# Mutating an antibody against the eIF4G2 MI domain

The target is the MI domain of human eukaryotic translation initiation factor 4 gamma 2.

Target sequence: ELLKLTETVVTEYLNSGNANEAVNGVREMRAPKHFLPEMLSKVIILSLDRSDEDKEKASSLISLLKQEGIATSDNFMQAFLNVLDQCPKLEVDIPLVKSYLAQFAARAIISELVSISELAQPLE

Starting antibody Fv, numbered sequentially along each chain: VH: EVQLVQSGAEVKKPGSSVKVSCKASGYNFLYIPIHWVRQAPGQGLEWIGEILLSSGSTKYNQKFKDRATLTVDKSTSTAYMELSSLRSEDTAVYYCARPLGFNYYEGFAVWGQGTLVTVSS VL: DIQMTQSPSSVSASVGDRVTITCKASQSIYDFFAWYQQKPGKSPKLLIYKTSNLASGVPSRFSDSGSGTDFTLTISSLQPEDFATYFCQQLYSDVFTFGGGTKVEIK

Computed backbone of the complex, before any changes:
Amino acid sequence: ELLKLTETVVTEYLNSGNANEAVNGVREMRAPKHFLPEMLSKVIILSLDRSDEDKEKASSLISLLKQEGIATSDNFMQAFLNVLDQCPKLEVDIPLVKSYLAQFAARAIISELVSISELAQPLE
Amino acid sequence: EVQLVQSGAEVKKPGSSVKVSCKASGYNFLYIPIHWVRQAPGQGLEWIGEILLSSGSTKYNQKFKDRATLTVDKSTSTAYMELSSLRSEDTAVYYCARPLGFNYYEGFAVWGQGTLVTVSS
Amino acid sequence: DIQMTQSPSSVSASVGDRVTITCKASQSIYDFFAWYQQKPGKSPKLLIYKTSNLASGVPSRFSDSGSGTDFTLTISSLQPEDFATYFCQQLYSDVFTFGGGTKVEIK
């Protein structure tokens, strides 16, 4: 049920670009904090078969959720690593998924969501 | 593979503290939380809290918040649980546990062997 | 905190019997739920998670069913190695809680 609510909020955001409605939708879920890594993983995954602009919107939402105090750098790392683990499965339909994830990592560094050292440590 | 190896049994007096270690090996120990669970003799399981090794971020069962302290040593991949002001009812086997992957709701697939802490006067 | 009320507290059954254990959550936990088996002197072993997902190596005689607050674990044909205590766990809230346990004894 929380996964369906997440899909609805994220899809509407990627279609509309309305960041305030997306943040409000996340707050209204009243999801347990343990769910936040899963929520962020869905933000990434739902953007993968969409345009580059929509992938940038996804990165912006994640940064905004951190800015609003809803999500943490650890939550992003947990989500990123979870999606990375799914790459063999995702590659079937999305051949460039690793390239897209590299771009998510780069945008996260630029926006100061995570540091280069935080990303480098689990990837190596 | 993924393993959690705990320190040995402890015998303690009331009012003292105990610190149990849990050495993690294998996949992604920094970003998958280590949970602490105890089991008094003949009793059920009781969640104490969790710690994320990457940041040291903790969550506690409020029952233990004033007496339990969870810490990490990232250089040795070791989590620690310290319980202070010990009482006889703290006699239990203490476990560390974690999920196998990043989906915490898949339950605790990996458990340490348990550490018996006996508190006797 | 979410209370997990498990019943019965114990059951004696014969090899081959069907055994059912129930667990009730004090509020909806959706499908954030797990079952564990614990044999004497051993750590708990994950059996089923997220309702209907058997953990690796768990025999098919173990199954579960349930809705948002009411869950059951069923052993379709009890075997001697199933002598153990069984625990349910909710994984929904920020404070995880377990049921009180059900000791299954083989006659």

All structures and outcomes here are computed predictions, untested by experiment.

## Heavy Ser54Gly and Tyr104Leu

Problem: For binding, is the heavy Ser54Gly and Tyr104Leu variant an improvement or a regression from the start?

Solution: A predicted improvement, making it the baseline. Heavy Gly54 gives up a hydrogen bond to target Asp74, but heavy Ser57 gains one. Heavy Tyr104 lay against target His34 and Phe35; the smaller leucine makes only glancing contacts, while heavy Tyr105 takes over at Phe35. Less bulk may help neighbours settle, though neither mutation is tested alone.

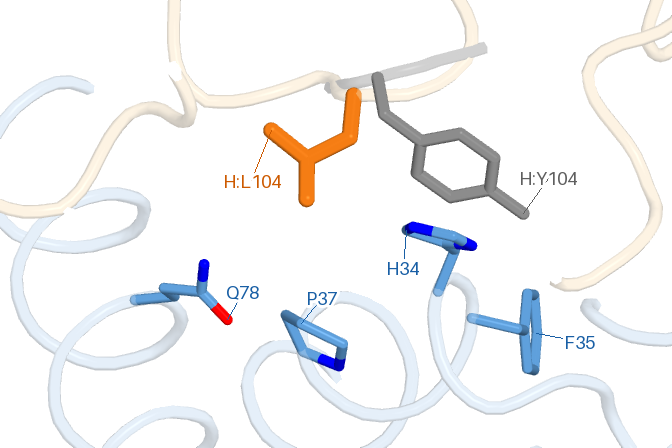
Heavy Tyr104Leu, old side chain gray and new orange, with target His34, Phe35, Pro37 and Gln78 in blue. Throughout, dashed lines are the polar contacts of just the one model drawn; some don't hold up in repeat predictions, and the text doesn't count them.

## Heavy Phe29Ala and Phe102Leu

Problem: Do heavy Phe29Ala and Phe102Leu leave affinity intact?

Solution: Yes, predicted affinity is about the same, and the baseline stays. Heavy position 29 has no lasting target contact either way. Heavy Leu102 loses target Gln78 but still covers Leu81 and Asn82, suggesting that an aromatic ring is not essential there.

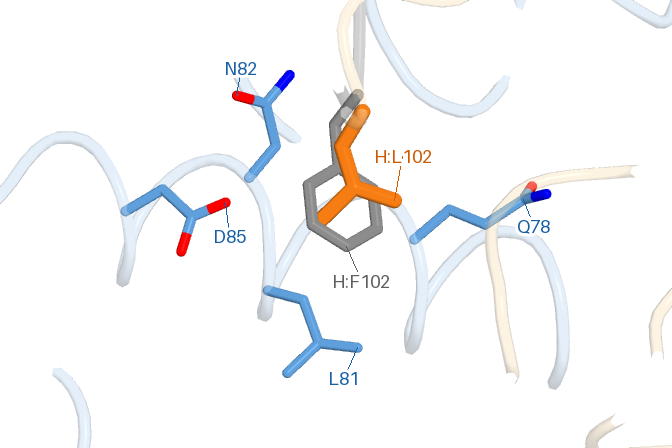
Heavy Phe102Leu beside target Gln78, Leu81, Asn82 and Asp85.

## Heavy Leu52Ile; light Phe32Thr, Asn53Thr and Leu91Asp

Problem: Would you keep or drop heavy Leu52Ile with light Phe32Thr, Asn53Thr and Leu91Asp?

Solution: Keep it as the baseline; modelled binding improves slightly. Heavy Ile52 rests against target Asp74 as leucine did. Light Thr32 releases target Leu2, which light Tyr30 picks up along with a hydrogen bond to the target's Met29 backbone. Light Asp91 now grazes target Pro32 and His34, while light position 53 stays out of contact. No single change clearly explains the gain.

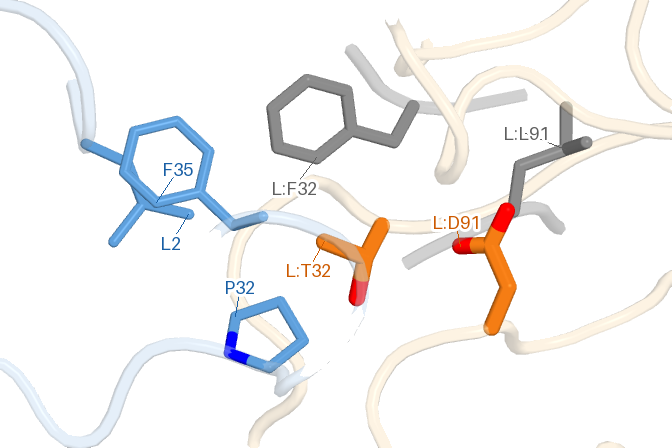
Light Phe32Thr and Leu91Asp with target Leu2, Pro32 and Phe35.

## Heavy Gly54Asn and Asn103Tyr; light Ser93Gln

Problem: Is heavy Gly54Asn and Asn103Tyr with light Ser93Gln an improvement or a regression?

Solution: A large predicted regression, so the baseline stands. Heavy Asn54 hydrogen-bonds to target Glu118, and heavy Tyr103 to target Ser41 and Asn82; light position 93 changes little. However, heavy Asn28 loses its hydrogen bond to target Asp85, and heavy Leu30 leaves target Gln121 and Pro122. The new contacts may come at the expense of the first heavy loop.

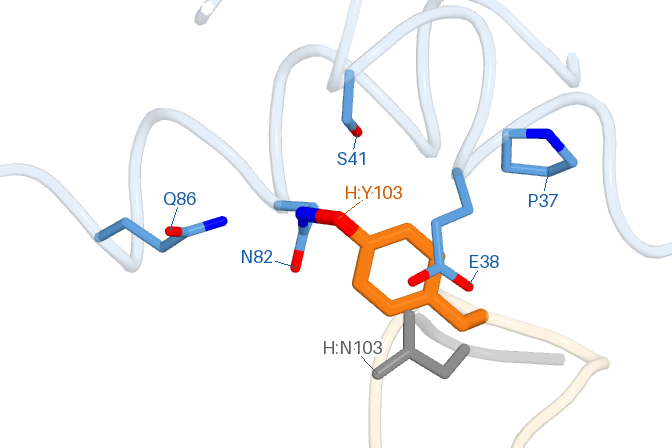
Heavy Asn103Tyr among target Pro37, Glu38, Ser41 and Asn82.

## Heavy Asn103Arg; light Tyr92Phe

Problem: Does affinity survive heavy Asn103Arg and light Tyr92Phe unchanged?

Solution: No, computed affinity drops, and both are discarded. Heavy Arg103 only brushes target Glu38, as asparagine did, forming no salt bridge. Light Phe92 still sits against target Pro32 but lacks the hydroxyl to hydrogen-bond with the Arg30 backbone. That may contribute, as may losing heavy Asn28's bond to target Asp85.

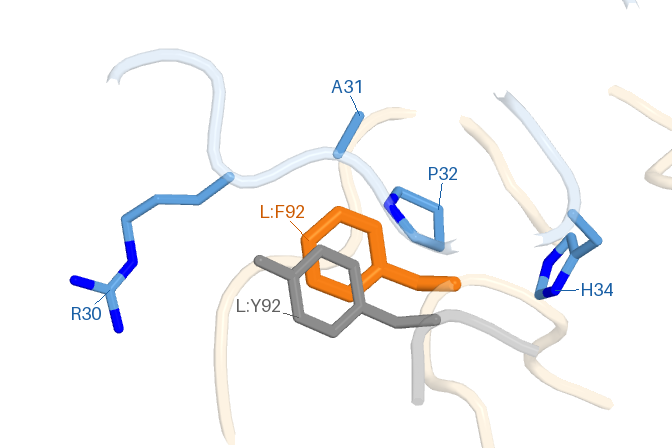
Light Tyr92Phe near target Arg30, Ala31, Pro32 and His34.

## Heavy Ser57Thr, Phe102Leu and Leu104Tyr

Problem: Would you keep or drop heavy Ser57Thr, Phe102Leu and Leu104Tyr?

Solution: Drop them; predicted binding suffers. Heavy Thr57 and Leu102 preserve their predecessors' contacts, and heavy Tyr104 adds a hydrogen bond to target Gln78. Yet heavy Tyr105 leaves target His34, and heavy Asn28 releases target Asp85. Since Leu102 was tolerated earlier, the bulky Tyr104 is a plausible but unproven cause.

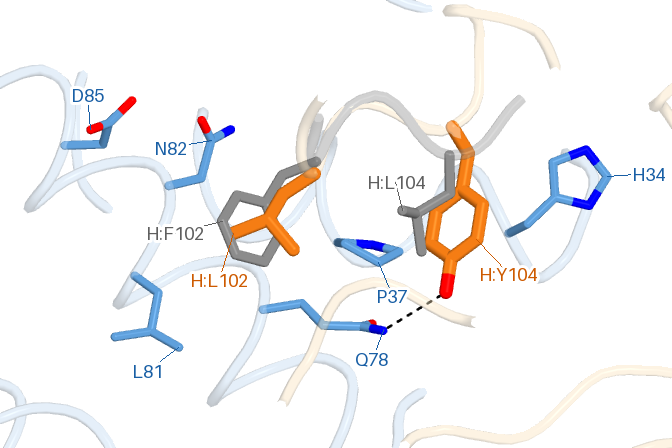
Heavy Phe102Leu and Leu104Tyr with target His34, Pro37, Gln78, Leu81 and Asn82.

## Heavy Phe102Asn; light Lys50Tyr

Problem: Does heavy Phe102Asn with light Lys50Tyr improve on the baseline or fall behind it?

Solution: It falls behind in predicted binding and is set aside. Heavy Phe102 covered target Gln78, Leu81 and Asn82, whereas the small, polar asparagine scarcely reaches Asn82. Light position 50 swaps a faint contact with target Glu38 for one with Phe35. Lost hydrophobic packing seems the likelier explanation.

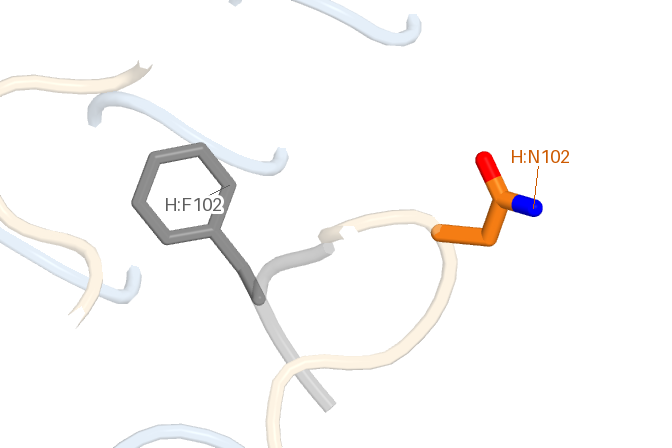
Heavy Phe102Asn, with the previous binder overlaid on the new pose.

## Heavy Tyr31Arg, Ser57Asn and Lys59Glu; light Tyr92Arg

Problem: Do heavy Tyr31Arg, Ser57Asn and Lys59Glu with light Tyr92Arg leave affinity intact?

Solution: No, modelled affinity falls, so the baseline holds. Heavy Arg31 gains a salt bridge to target Asp74, and heavy Asn57 keeps the hydrogen bond there. Heavy Glu59 meets target Lys33, whose salt bridge switches from light Asp94 to heavy Glu50. Light Arg92 abandons target Pro32 and brings positive charge beside Arg30. Repulsion and lost packing may outweigh the gains.

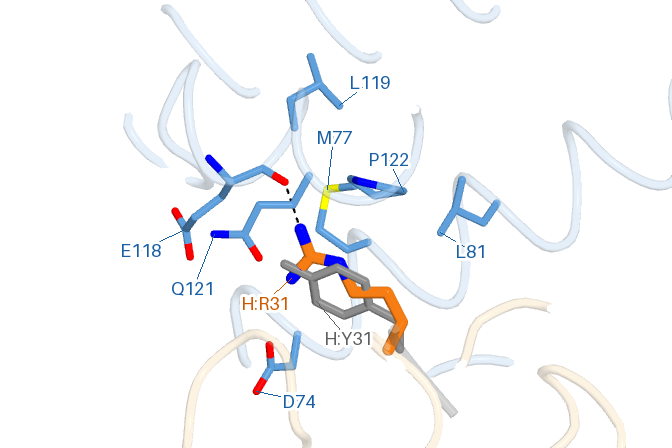
Heavy Tyr31Arg among target Asp74, Met77, Leu81, Glu118 and Pro122.

## Heavy Pro33Leu and Gly54Leu; light Asp94Tyr

Problem: Is heavy Pro33Leu and Gly54Leu with light Asp94Tyr a variant to keep or drop?

Solution: Drop it; predicted binding suffers badly. Tyrosine cannot reproduce light Asp94's salt bridge to target Lys33, and replacing proline and glycine could reshape the heavy loops. These remain guesses, because the antibody cannot be placed reliably on the target.

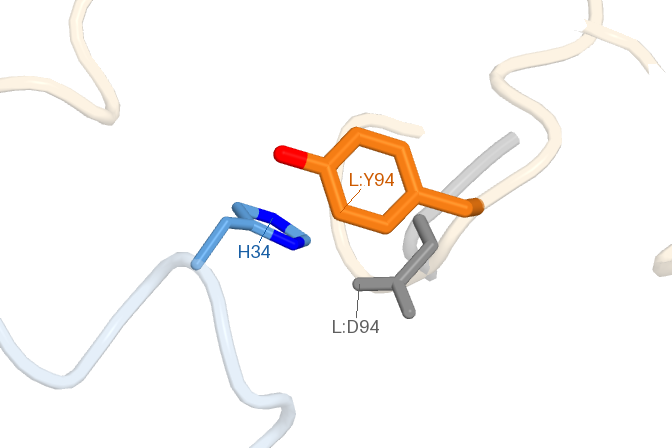
Light Asp94Tyr near target His34, with the previous binder overlaid on the new pose.

## Heavy Ile52Asn and Asn103Leu

Problem: Are heavy Ile52Asn and Asn103Leu together an improvement or a regression?

Solution: A computed regression, so neither is kept. Heavy Asn52 loosens isoleucine's packing against target Asp74. Heavy Leu103 gains packing against target Pro37, Glu38 and Asn82, but heavy Asn28 again loses target Asp85. Each larger residue at heavy 103 accompanies that loss, though always alongside other mutations.

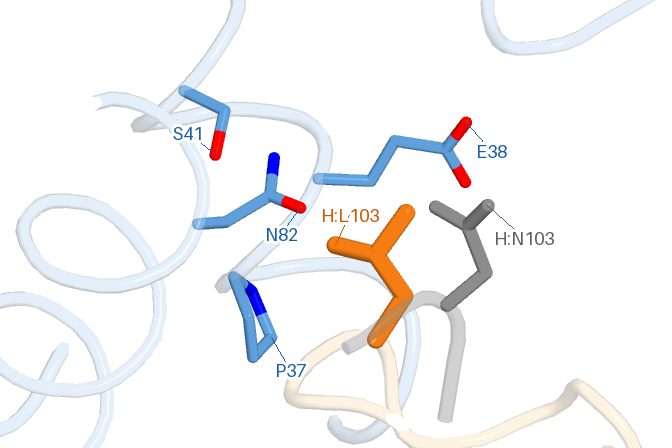
Heavy Asn103Leu beside target Pro37, Glu38, Ser41 and Asn82.

## Heavy Phe29Ala; light Ile29Val and Phe96Leu

Problem: Is affinity unchanged by heavy Phe29Ala with light Ile29Val and Phe96Leu?

Solution: No, predicted affinity actually increases, and this becomes the baseline. Neither chain's position 29 steadily contacts the target, before or after. Light Leu96 only skims target His34, where phenylalanine packed, and light Asp91 now hydrogen-bonds to that histidine. Removing the ring may make room for this polar pairing, although the credit belongs to the combination.

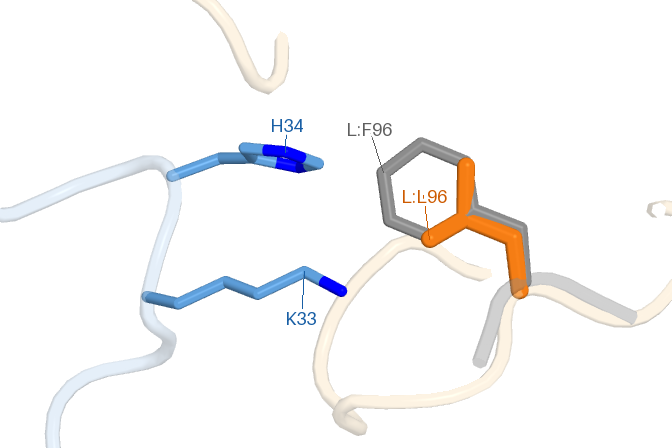
Light Phe96Leu with target Lys33 and His34.

## Light Asp31Gly and Asp91His

Problem: Would you keep or drop light Asp31Gly and Asp91His?

Solution: Drop them; binding is expected to weaken. Light Gly31 removes a negative charge near target Glu1, but light His91 holds target His34 only through a backbone hydrogen bond. The pose shifts, breaking the bonds from heavy Glu50 and Ser57 to target His34 and Asp74, respectively. Light Asp91 may matter more than the relieved repulsion.

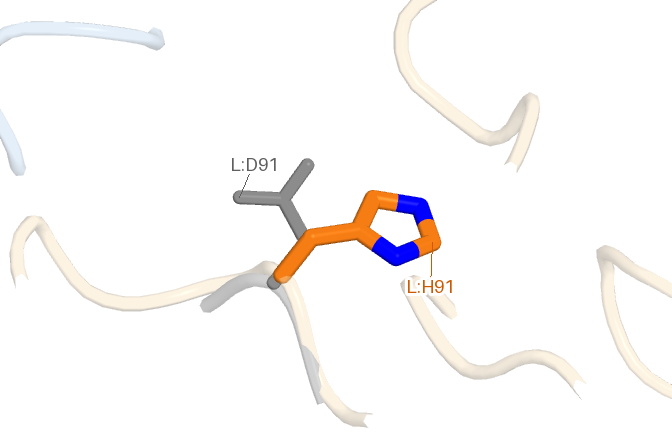
Light Asp91His, with the previous binder superimposed on the new pose.

## Heavy Leu30Arg, Thr58Ala and Leu104Tyr; light Asp91Phe

Problem: Is heavy Leu30Arg, Thr58Ala and Leu104Tyr with light Asp91Phe a step forward or back?

Solution: A step back in predicted binding; the baseline remains. Heavy Arg30 adds a hydrogen bond to target Gln121, heavy position 58 stays out of contact, and heavy Tyr104 trades target Pro37 for Phe35 and Glu38. Light Phe91 has only a backbone bond to target His34, and the heavy Glu50 and Ser57 bonds vanish again. Crowding around His34 could be responsible.

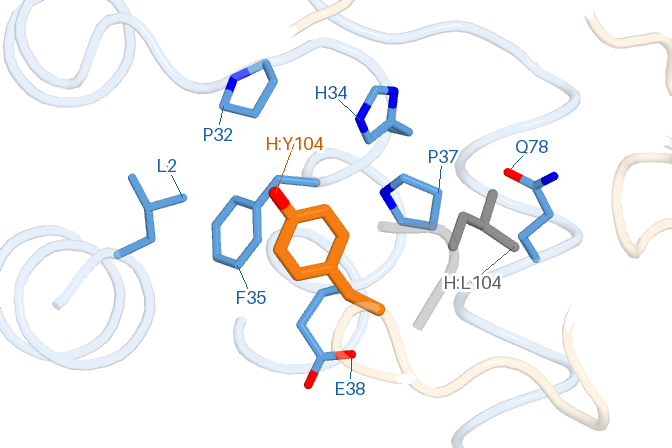
Heavy Leu104Tyr among target His34, Phe35, Pro37 and Glu38.

## Heavy Pro33Arg, His35Tyr and Glu50Ser; light Asp94Gln

Problem: Do heavy Pro33Arg, His35Tyr and Glu50Ser with light Asp94Gln leave affinity intact?

Solution: No, computed affinity drops sharply, and the variant is discarded. No trustworthy pose emerges, so its contacts are unknown. It removes heavy Glu50, a hydrogen-bond partner of target His34, and the light Asp94 charge near target Lys33. Losing both acids while adding bulk and positive charge plausibly suits this patch poorly.

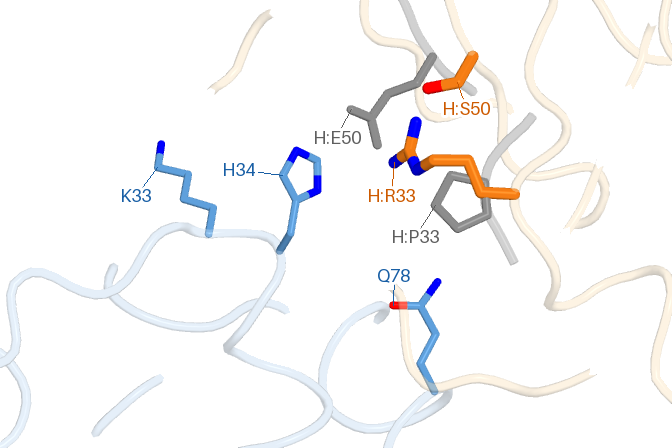
Heavy Glu50Ser and Pro33Arg with target Lys33, His34 and Gln78.

## What the predictions favor

The best design carries heavy Phe29Ala, Leu52Ile, Ser54Gly and Tyr104Leu with light Ile29Val, Phe32Thr, Asn53Thr, Leu91Asp and Phe96Leu. Its predicted binding is far better than the start's, with a confidently modelled interface.

Final sequence: VH: EVQLVQSGAEVKKPGSSVKVSCKASGYNALYIPIHWVRQAPGQGLEWIGEIILGSGSTKYNQKFKDRATLTVDKSTSTAYMELSSLRSEDTAVYYCARPLGFNLYEGFAVWGQGTLVTVSS VL: DIQMTQSPSSVSASVGDRVTITCKASQSVYDTFAWYQQKPGKSPKLLIYKTSTLASGVPSRFSDSGSGTDFTLTISSLQPEDFATYFCQQDYSDVLTFGGGTKVEIK

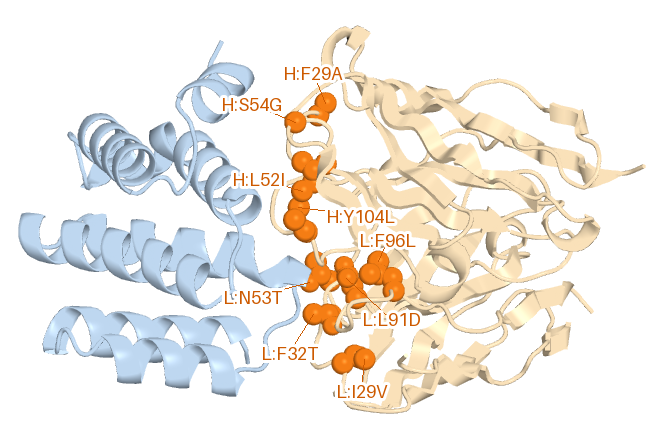
The final complex, target pale blue and antibody pale orange, with mutated side chains as orange spheres.

Around target His34, the predictions favor acidic hydrogen-bond partners at heavy Glu50 and light Asp91, with leucine rather than a ring at heavy 104 and light 96. Nearby, tyrosines combine packing with hydrogen bonding: heavy Tyr105 at target Phe35 and Glu38, and light Tyr92 at target Pro32 and Arg30.

Around target Leu81, they favor hydrophobic cover from heavy Tyr31 and Phe102, with leucine apparently tolerated at 102. Target Asp74 takes packing from heavy Ile52 and small hydroxyl donors at heavy Ser55 and Ser57. Target Asp85 takes hydrogen bonds from heavy Tyr27 and Asn28.

Because the mutations come in groups, the warnings are tentative. The predictions disfavor enlarging heavy Gly54 or Asn103, putting asparagine at heavy 52 or 102, and replacing heavy Pro33, light Tyr92 or the acids facing target Lys33 and His34. Above all, they discourage adding contacts at the cost of the hydrogen bonds to target His34, Asp74 and Asp85.